# Reading a Phosphodiesterase Surface, One Edit at a Time

How does a small protein hold on to a surface that is greasy in one place, charged in the next, and partly looped? A side chain that suits one patch may be wasted a few ångströms away. That is the problem posed here by the target, a 3',5'-cyclic-nucleotide phosphodiesterase from Acidobacteriota, an enzyme of the family that breaks down cyclic nucleotides. The chain shown may be only one domain of it.

Target sequence: MKVEILGAYGGSTDTSFLTSFLIDDFLAVDAGCLTQTLNLENQAKITDILISHTHLDHTLSLSFLVDNMFGLREEPIRIWSGEEMISGMRLHLFNDVTWPDFSVLPSADKPSLTFNTVGEGQTIRLRHLNVTPIWVNHVVPCFAFFVECTETGACLLYTADTTSTDRVWKVANERPRLDAVIVDCSFPNDMEDLARASGHMTPRLLAQDLSKLSHDCSILVYHIKPMFEQVMRVQLAELNLKNLMVGIQGRVFEL

The binder is an 82-residue minibinder.

Starting design: SEMDRLFARILAAFQEKFGGGTSEESRKYQRLSVYGVYWYSRLLQVARAEGDQAAIARLARDARRDLRRLAEEARIDADALF

Predicted structure:
């Protein structure tokens, strides 16, 4: 199972890209920077997109991806999320005001994108991958995703945006295998109250939450805000965790 | 090509009837005609680049059928247009 980190930041600059990952070229996990980081040939390989929540840093590229792919193939791009997130995208993005509603273009019976609801704890099959969403602790409805290769048993947890929480770690511990966790860490330790109130982690909160995880796996930190990158790298290094990696943007992991 | 001339006639007919209109109906049919033509124009461009003669023929039939239906829904004289 190949995981490509297209963007891993909680803010955007000319070198810091918003959140998106590719799994085996066809499955995008969030859509912060798809059209900024992929050429048209690689955009065309995407058939399925998981959306963790409606914040713009996770959805920004949806509009441009669907527009770029319009008329290149007849099959729609399939967007997968919870009912709450789909309702938000219909109301605030694909509404013929902010962006054309590609779910009825070129026509209602030939959509160029579809919205596909997944319930919390429901496992769906996308080719050789099993995907299971679990609620996390954010200021809007937000899913973590477990992604498992049915051929090898390799398993990735993407927490999405969350502050300290319990349920996702309990579910992770019940799984027989977990190879990597992509986890939120956005603010330095002296901003803990802000991190909690906004639904994010500090290095200290991350260390507390990782103590709840029983698997010994790779910990891949994402969602660093660019203005805090230097101090965050120091504080994350001070955790002294050999399995923790920072600066994952642009990396490719074979799980 | 024959399809390119048809697409131009379709766009001109919808622009004549709905162009500059601010009603929900006018916005709807301007949008559907533009995106309907663009969709099939792009699919045909890809099929031609691949040399896929069966896809070219199928897409041309689908485009005529779907855009004719749209013209009829919009109360444009589809027989004169197609």
């Amino acid at each position: 199972m190949k995981v490509e980190i297209l963007g891993a930041y909680g803010g955007s600059t000319d070198t810091s890209f918003l959140t998106s990952f590719l799994i085996d070229d066809f499955l995008a996990v969030d859509a912060g920077c798809l059209t900024q980081t992929l050429n048209l040939e690689n955009q065309a390989k995407i058939t399925d997109i998981l959306i963790s929540h409606t914040h713009l840093d996770h959805t920004l590229s949806l509009s441009f991806l669907v527009d770029n792919m319009f008329g290149l193939r007849e099959e729609p791009i399939r967007i997968w999320s919870g009912e709450e997130m789909i309702s938000g995208m219909r109301l605030h993005l694909f509404n013929d005001v902010t962006w054309p509603d590609f779910s009825v273009l070129p026509s209602a019976d030939k959509p160029s994108l579809t919205f596909n609801t997944v319930g919390e704890g429901q496992t769906i099959r996308l080719r050789h991958l099993n995907v299971t969403p679990i609620w996390v602790n954010h200021v809007v409805p937000c899913f973590a995703f477990f992604v498992e290769c049915t051929e090898t048993g390799a398993c990735l947890l993407y927490t999405a945006d969350t502050t300290s929480t319990d349920r996702v770690w309990k579910v992770a511990n019940e799984r027989p295998r977990l190879d990597a966790v992509i986890v939120d860490c956005s603010f330095p330790n002296d901003m803990e109250d802000l991190a909690r109130a906004s639904g994010h982690m500090t290095p200290r909160l991350l260390a507390q939450d990782l103590s709840k995880l029983s698997h010994d796996c790779s910990i891949l930190v994402y969602h660093i805000k660019p203005m805090f990158e230097q101090v965050m790298r120091v504080q994350l290094a001070e955790l002294n965790l050999k399995n923790l990696m920072v600066g994952i943007q642009g990396r490719v992991f074979e799980l | 090509s024959e399809m390119d001339r048809l697409f131009a006639r379709i766009l001109a007919a919808f622009q004549e009837k709905f162009g500059g209109g601010t009603s929900e109906e006018s916005r709807k049919y301007q949008r559907l005609s533009v995106y309907g033509v663009y969709w099939y124009s792009r699919l045909l461009q890809v099929a031609r680049a691949e040399g896929d003669q069966a896809a070219i023929a199928r897409l041309a039939r689908d485009a005529r059928r779907d855009l004719r239906r749209l013209a009829e829904e919009a109360r444009i004289d589809a027989d004169a247009l197609f």

On the target, the site includes a short helical stretch, D67 to M69, and the loop that follows it, F70 to E74. Nearby loops add greasy residues such as P100, F102, V104, L105 and P106, and charged ones such as D96, D109 and K110. The binder meets this surface mostly with its helix 2, with helix 3 alongside.

Every structure and outcome below is a computer model's opinion of the interface, not a laboratory measurement. Each candidate is compared with the running best, which at first is the starting design.

## 1. Y35Q

What happens if Y35, on the binder's helix 2, becomes glutamine? The edit is predicted to diminish binding, and the starting design remains the running best. Y35 lies against the target's F70, P100, F102 and L105, a greasy pocket of neighbors. With glutamine, the model gives no placement reliable enough to read new contacts from. A likely reason is that a polar side chain suits these greasy partners less well than an aromatic ring.

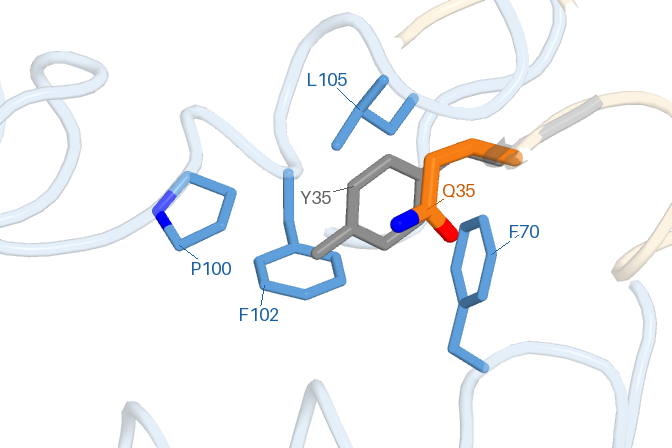
Y35Q near the target's F70, P100, F102 and L105, with the old side chain in gray, the new one in orange and the target in blue. Throughout, dashed lines are the polar contacts of just the one model drawn; the description keeps to bonds found in a majority of the models.

## 2. W39I

Can isoleucine, also greasy but smaller, stand in for W39 on helix 2? This candidate is predicted to diminish binding greatly, so the running best is unchanged. W39 spreads over the target's F70, G71, E74, P106 and S112. The modelled position of I39 is too uncertain to say which of these it would keep. Isoleucine probably has too little surface to replace a broad aromatic side chain.

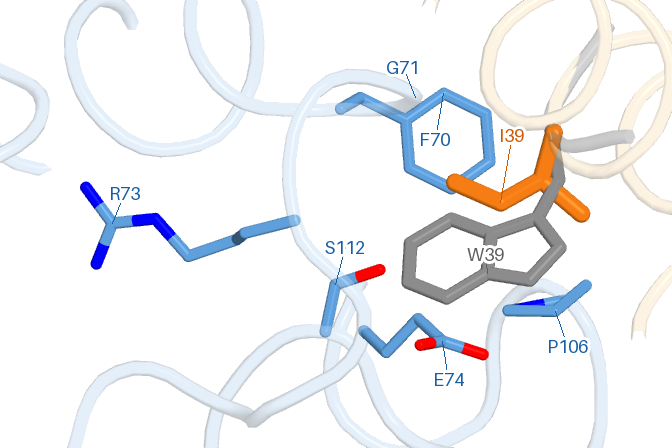
W39I near the target's F70, G71, R73, E74, P106 and S112.

## 3. A57E

What does a negative charge do at position 57, on helix 3 of the binder? Predicted binding is essentially unchanged, and the edit is not carried forward. Neither A57 nor E57 has a steady contact with the target. The simplest inference is that a side chain with no partner across the interface has little to gain or lose there.

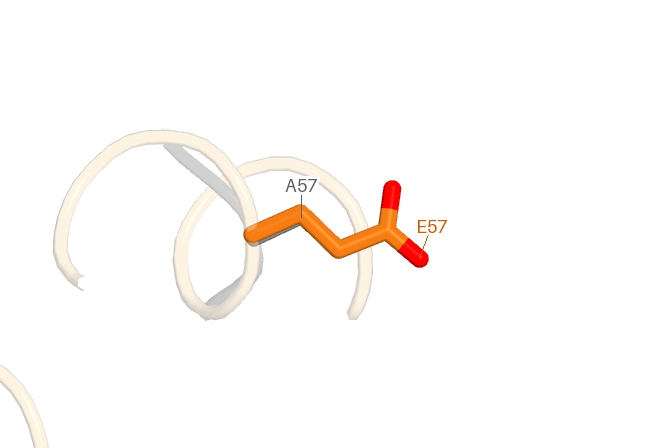
A57E, with no target residue close enough to be drawn.

## 4. I56V

And if the neighboring I56, also on helix 3, is trimmed to valine? Again the model sees no real difference, and the running best stays as it was. Neither side chain steadily touches the target. The swap is also mild, one greasy residue for a slightly smaller one, which probably leaves the binder itself undisturbed.

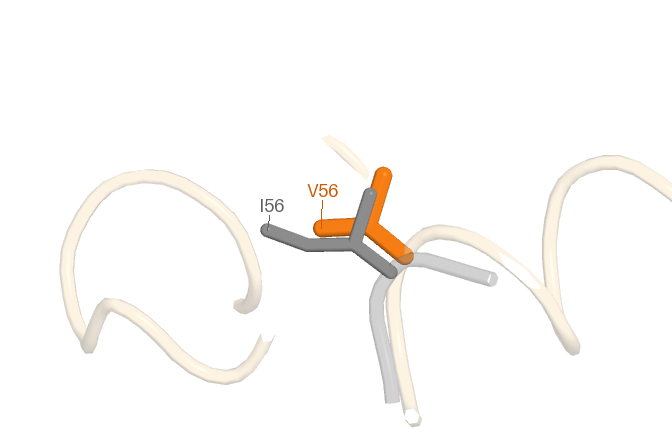
I56V, with no target residue close enough to be drawn.

## 5. R42Y

Would an aromatic ring serve better than arginine at position 42 on helix 2? Tyrosine here is predicted to diminish binding, and the running best holds. In that design R42 rests against the target's G71. The pose of Y42 is not dependable, so its own contacts stay unknown. Losing arginine's positive charge may be part of the cost, though contact with a glycine alone does not show why.

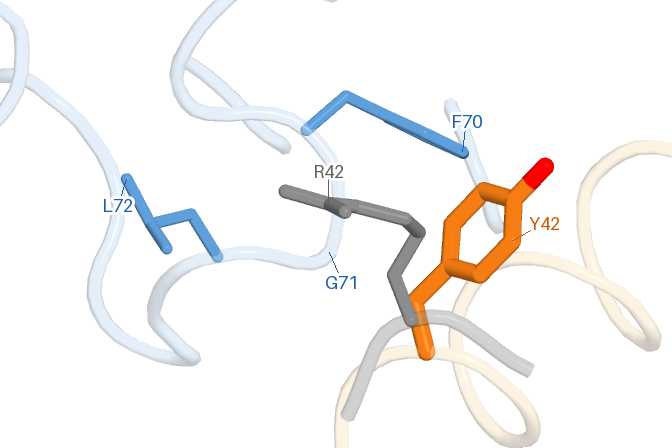
R42Y near the target's F70, G71 and L72.

## 6. R42M

What if position 42 instead takes methionine, which is long and flexible but uncharged? This edit is predicted to diminish binding by a wide margin, and it is dropped. The contact at stake is the same one, R42 against the target's G71, and once more the model offers no trustworthy view of the replacement. Methionine keeps much of arginine's length, so the missing charge is again a plausible reason.

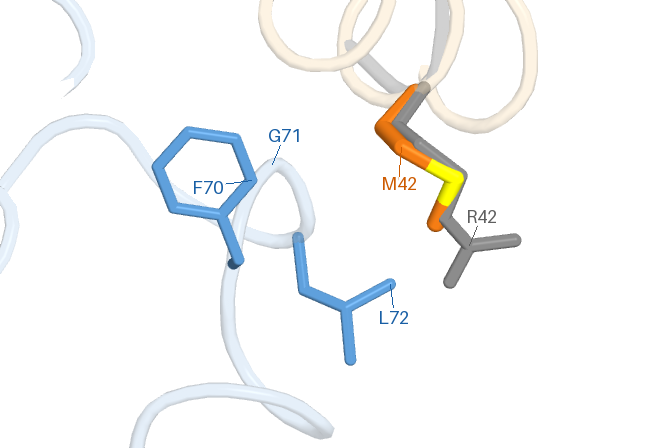
R42M laid onto the earlier design's pose, near the target's F70, G71 and L72.

## 7. D62M

D62, on helix 3, is negatively charged; what follows if methionine removes that charge? The candidate is predicted to diminish binding, and the running best survives. This is a surprise on paper, because D62 sits near the target's E74, which is also negative, and removing a repulsion might be expected to help. M62 has no confident placement, and the contacts do not explain the result.

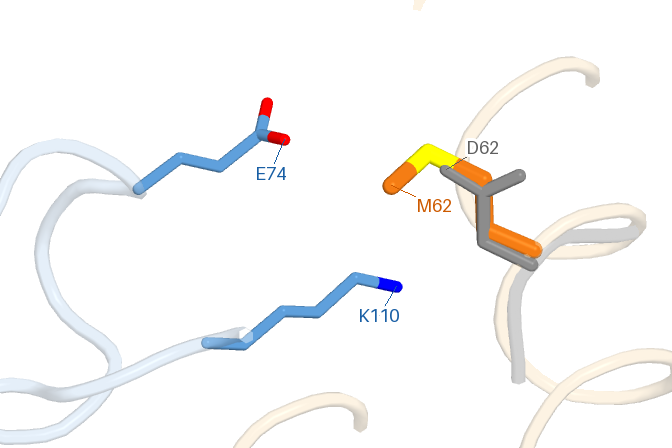
D62M near the target's E74 and K110.

## 8. Y38R

Position 38 on helix 2 holds a tyrosine; what if it becomes arginine? The edit is predicted to boost binding greatly, and the design carrying it becomes the running best. Y38 only rests against the target's F70. R38 keeps that contact and adds a salt bridge to the target's D67, along with a side-chain hydrogen bond to D67's backbone. The gain probably comes from placing a positive charge beside a negative one.

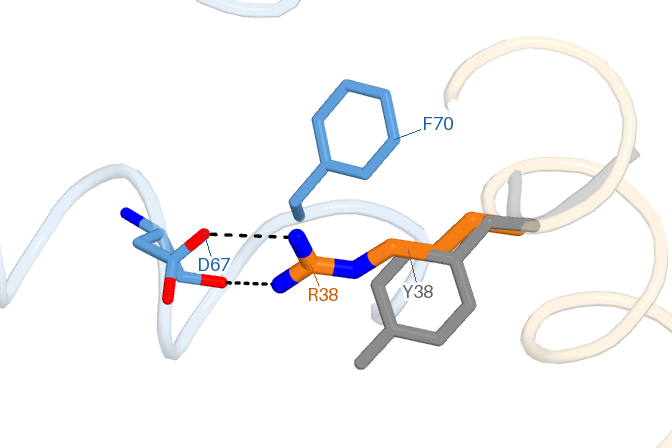
Y38R near the target's D67 and F70.

## 9. L43R

With R38 in place, what does a second new arginine do, this time replacing L43 on helix 2? It is predicted to boost binding, by a plain margin, and the running best now carries both Y38R and L43R.

The exchange is not all gain. L43 touches the target's G71, R73 and E74, and its backbone hydrogen-bonds to that of G71. R43 still touches G71 and R73, and its side chain hydrogen-bonds to L72's backbone, but the backbone bond to G71 goes. Elsewhere, W39 loses S112, R58 loses its salt bridge with E74, and D62 is no longer near E74. The new polar contact may outweigh these losses.

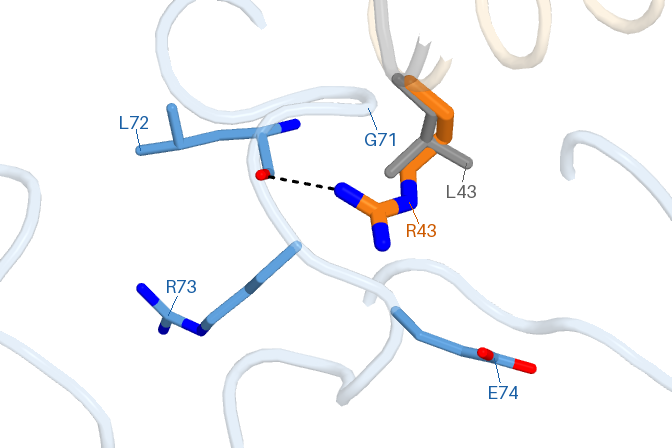
L43R near the target's G71, L72, R73 and E74.

## 10. R42Y

The binder around position 42 has changed, so does tyrosine fare differently there now? In this setting R42Y is predicted to diminish binding severely, and the running best is kept. R42 now has more to lose: its side chain hydrogen-bonds to the backbone of the target's N68 and F70, and it lies against G71 and L72. Y42 cannot be placed with confidence. An uncharged ring probably cannot replace all that arginine does here.

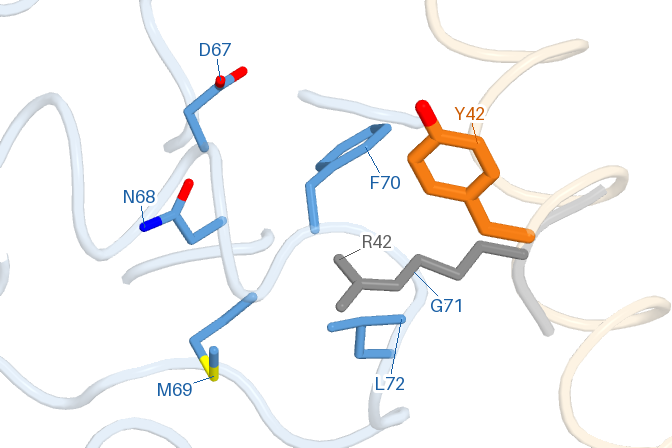
R42Y near the target's D67, N68, M69, F70, G71 and L72.

## 11. R38E

What if the charge at position 38 is reversed, from arginine to glutamate? The model expects this to diminish binding greatly, and the edit is rejected. E38 still touches the target's F70, but the salt bridge and hydrogen bond to D67 are gone, and two negative charges now sit close together. Repulsion is the likely reason. Nearby, R42 also loses its hydrogen bond to N68's backbone and its contact with L72.

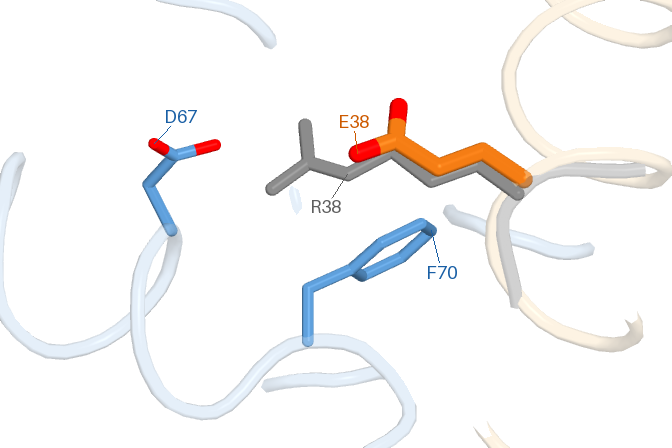
R38E near the target's D67 and F70.

## 12. R38F

Could a purely greasy ring at position 38 do well by leaning on F70? Phenylalanine is predicted to diminish binding by a large margin, so R38 stays. F38 does keep the contact with the target's F70. What disappears is everything R38 shares with D67, both salt bridge and hydrogen bond. The inference is that touching F70 is not enough without a positive charge to answer D67.

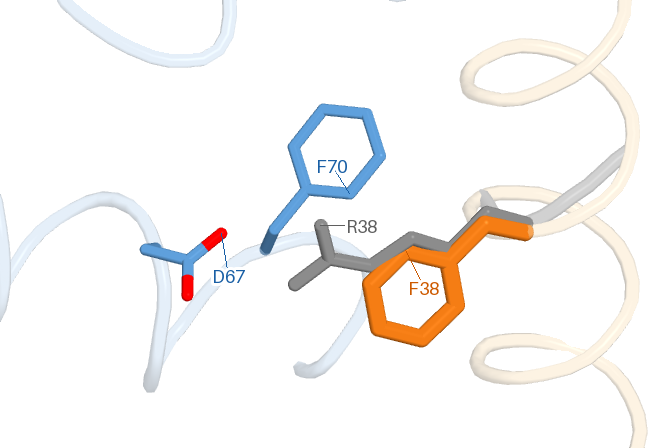
R38F near the target's D67 and F70.

## 13. R42N

Asparagine can also form hydrogen bonds; is it enough at position 42? The swap is predicted to diminish binding, and the running best is unchanged. N42 keeps a side-chain hydrogen bond to the backbone of the target's F70 and its contact with G71, but loses N68 and L72. R43 also loses its hydrogen bond to L72's backbone. Asparagine is shorter and uncharged, which probably limits what it can hold.

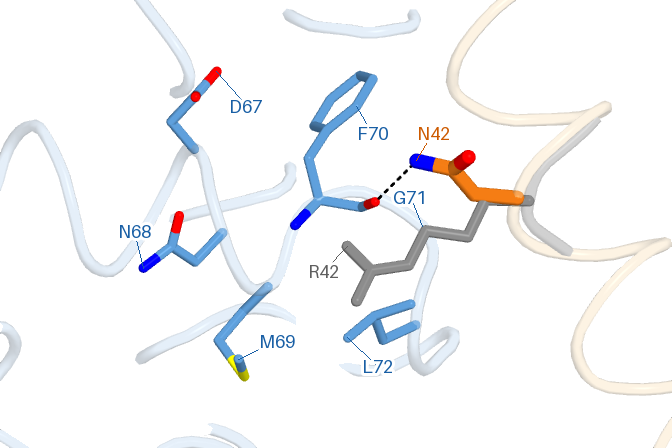
R42N near the target's D67, N68, M69, F70, G71 and L72.

## 14. L32F

L32, on helix 2, makes only slight contact with the target's V104, L105 and P106; does the larger phenylalanine help? Predicted binding stays level, and the edit is not kept. F32 does settle more fully against all three residues. Yet the added greasy contact brings no visible gain, and the contacts do not say what offsets it.

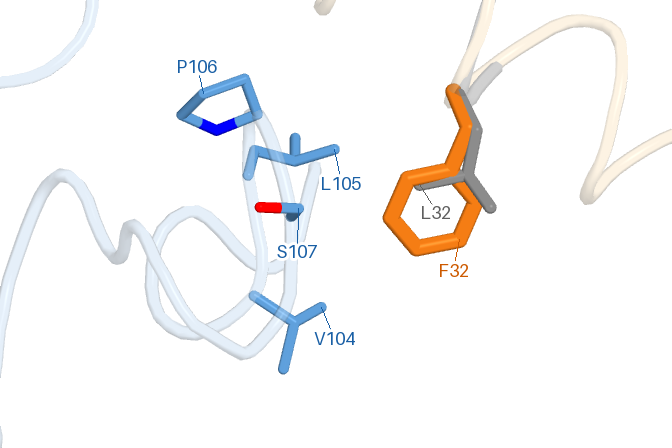
L32F near the target's V104, L105, P106 and S107.

## 15. R43Y

Now that position 43 carries arginine, would tyrosine do as well? It is predicted to diminish binding greatly, and R43 remains. R43 touches the target's G71 and R73 and hydrogen-bonds to L72's backbone, while Y43 has no pose worth trusting. Tyrosine lacks arginine's charge, a possible factor, but the earlier leucine was uncharged too, so charge alone may not account for so large a drop.

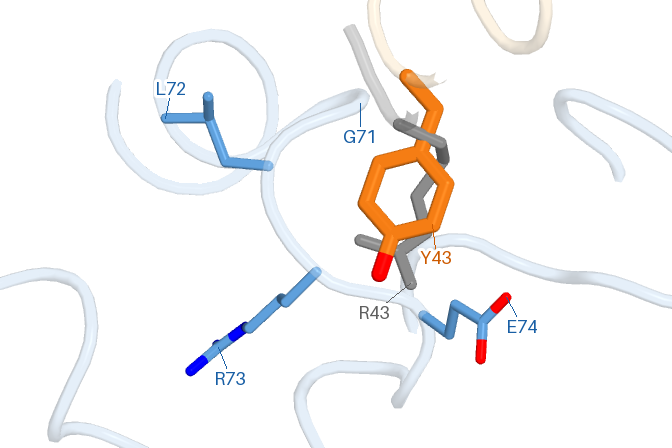
R43Y near the target's G71, L72, R73 and E74.

## 16. R43N

What of asparagine at position 43, small and polar? This candidate, too, is predicted to diminish binding greatly, and the running best stands. N43 bonds to G71's backbone through both its own backbone and its side chain, yet it loses R73 and L72. R42 in turn loses its hydrogen bond to N68's backbone and its contact with L72. The shorter side chain probably reaches too little of the loop.

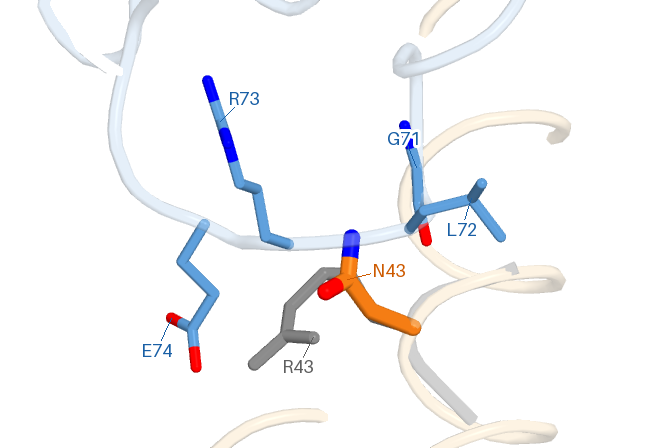
R43N near the target's G71, L72, R73 and E74.

## The overall best

The best design is the start plus Y38R + L43R, and its predicted binding is far better than the starting design's.

Final design: SEMDRLFARILAAFQEKFGGGTSEESRKYQRLSVYGVRWYSRRLQVARAEGDQAAIARLARDARRDLRRLAEEARIDADALF

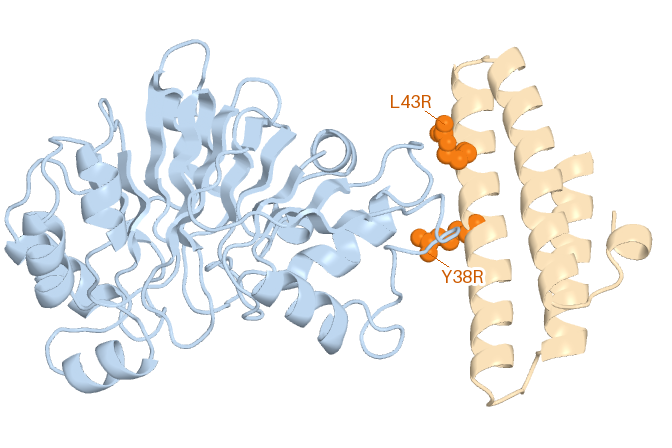
The whole final complex, with the target in pale blue, the binder in pale orange, and the side chains that differ from the start as orange spheres.

## What this target wants from a binder

The predictions favor a helix that brings both aromatic and positively charged side chains. Position 35 favors tyrosine over polar glutamine, against F70, P100, F102 and L105. Position 39 favors broad tryptophan over smaller isoleucine.

Position 38 favors arginine, which pairs with D67 while resting on F70. Tyrosine, phenylalanine and glutamate all fare far worse there, so avoid a neutral ring and, above all, a negative charge. Position 42 also favors arginine: tyrosine, methionine and asparagine each lower predicted binding. At position 43, arginine does better than leucine, tyrosine or asparagine, although the contacts only partly explain why.

These arginines sit close together, and edits at one can disturb another's contacts, so they are best judged as a group. Extra greasy bulk at position 32 earns nothing, and positions 56 and 57, away from the target, tolerate the changes tried. D62 is better left alone, for reasons still unclear. R31, which forms a salt bridge with D96, and V46, which touches L72, look useful in the model but were never tested.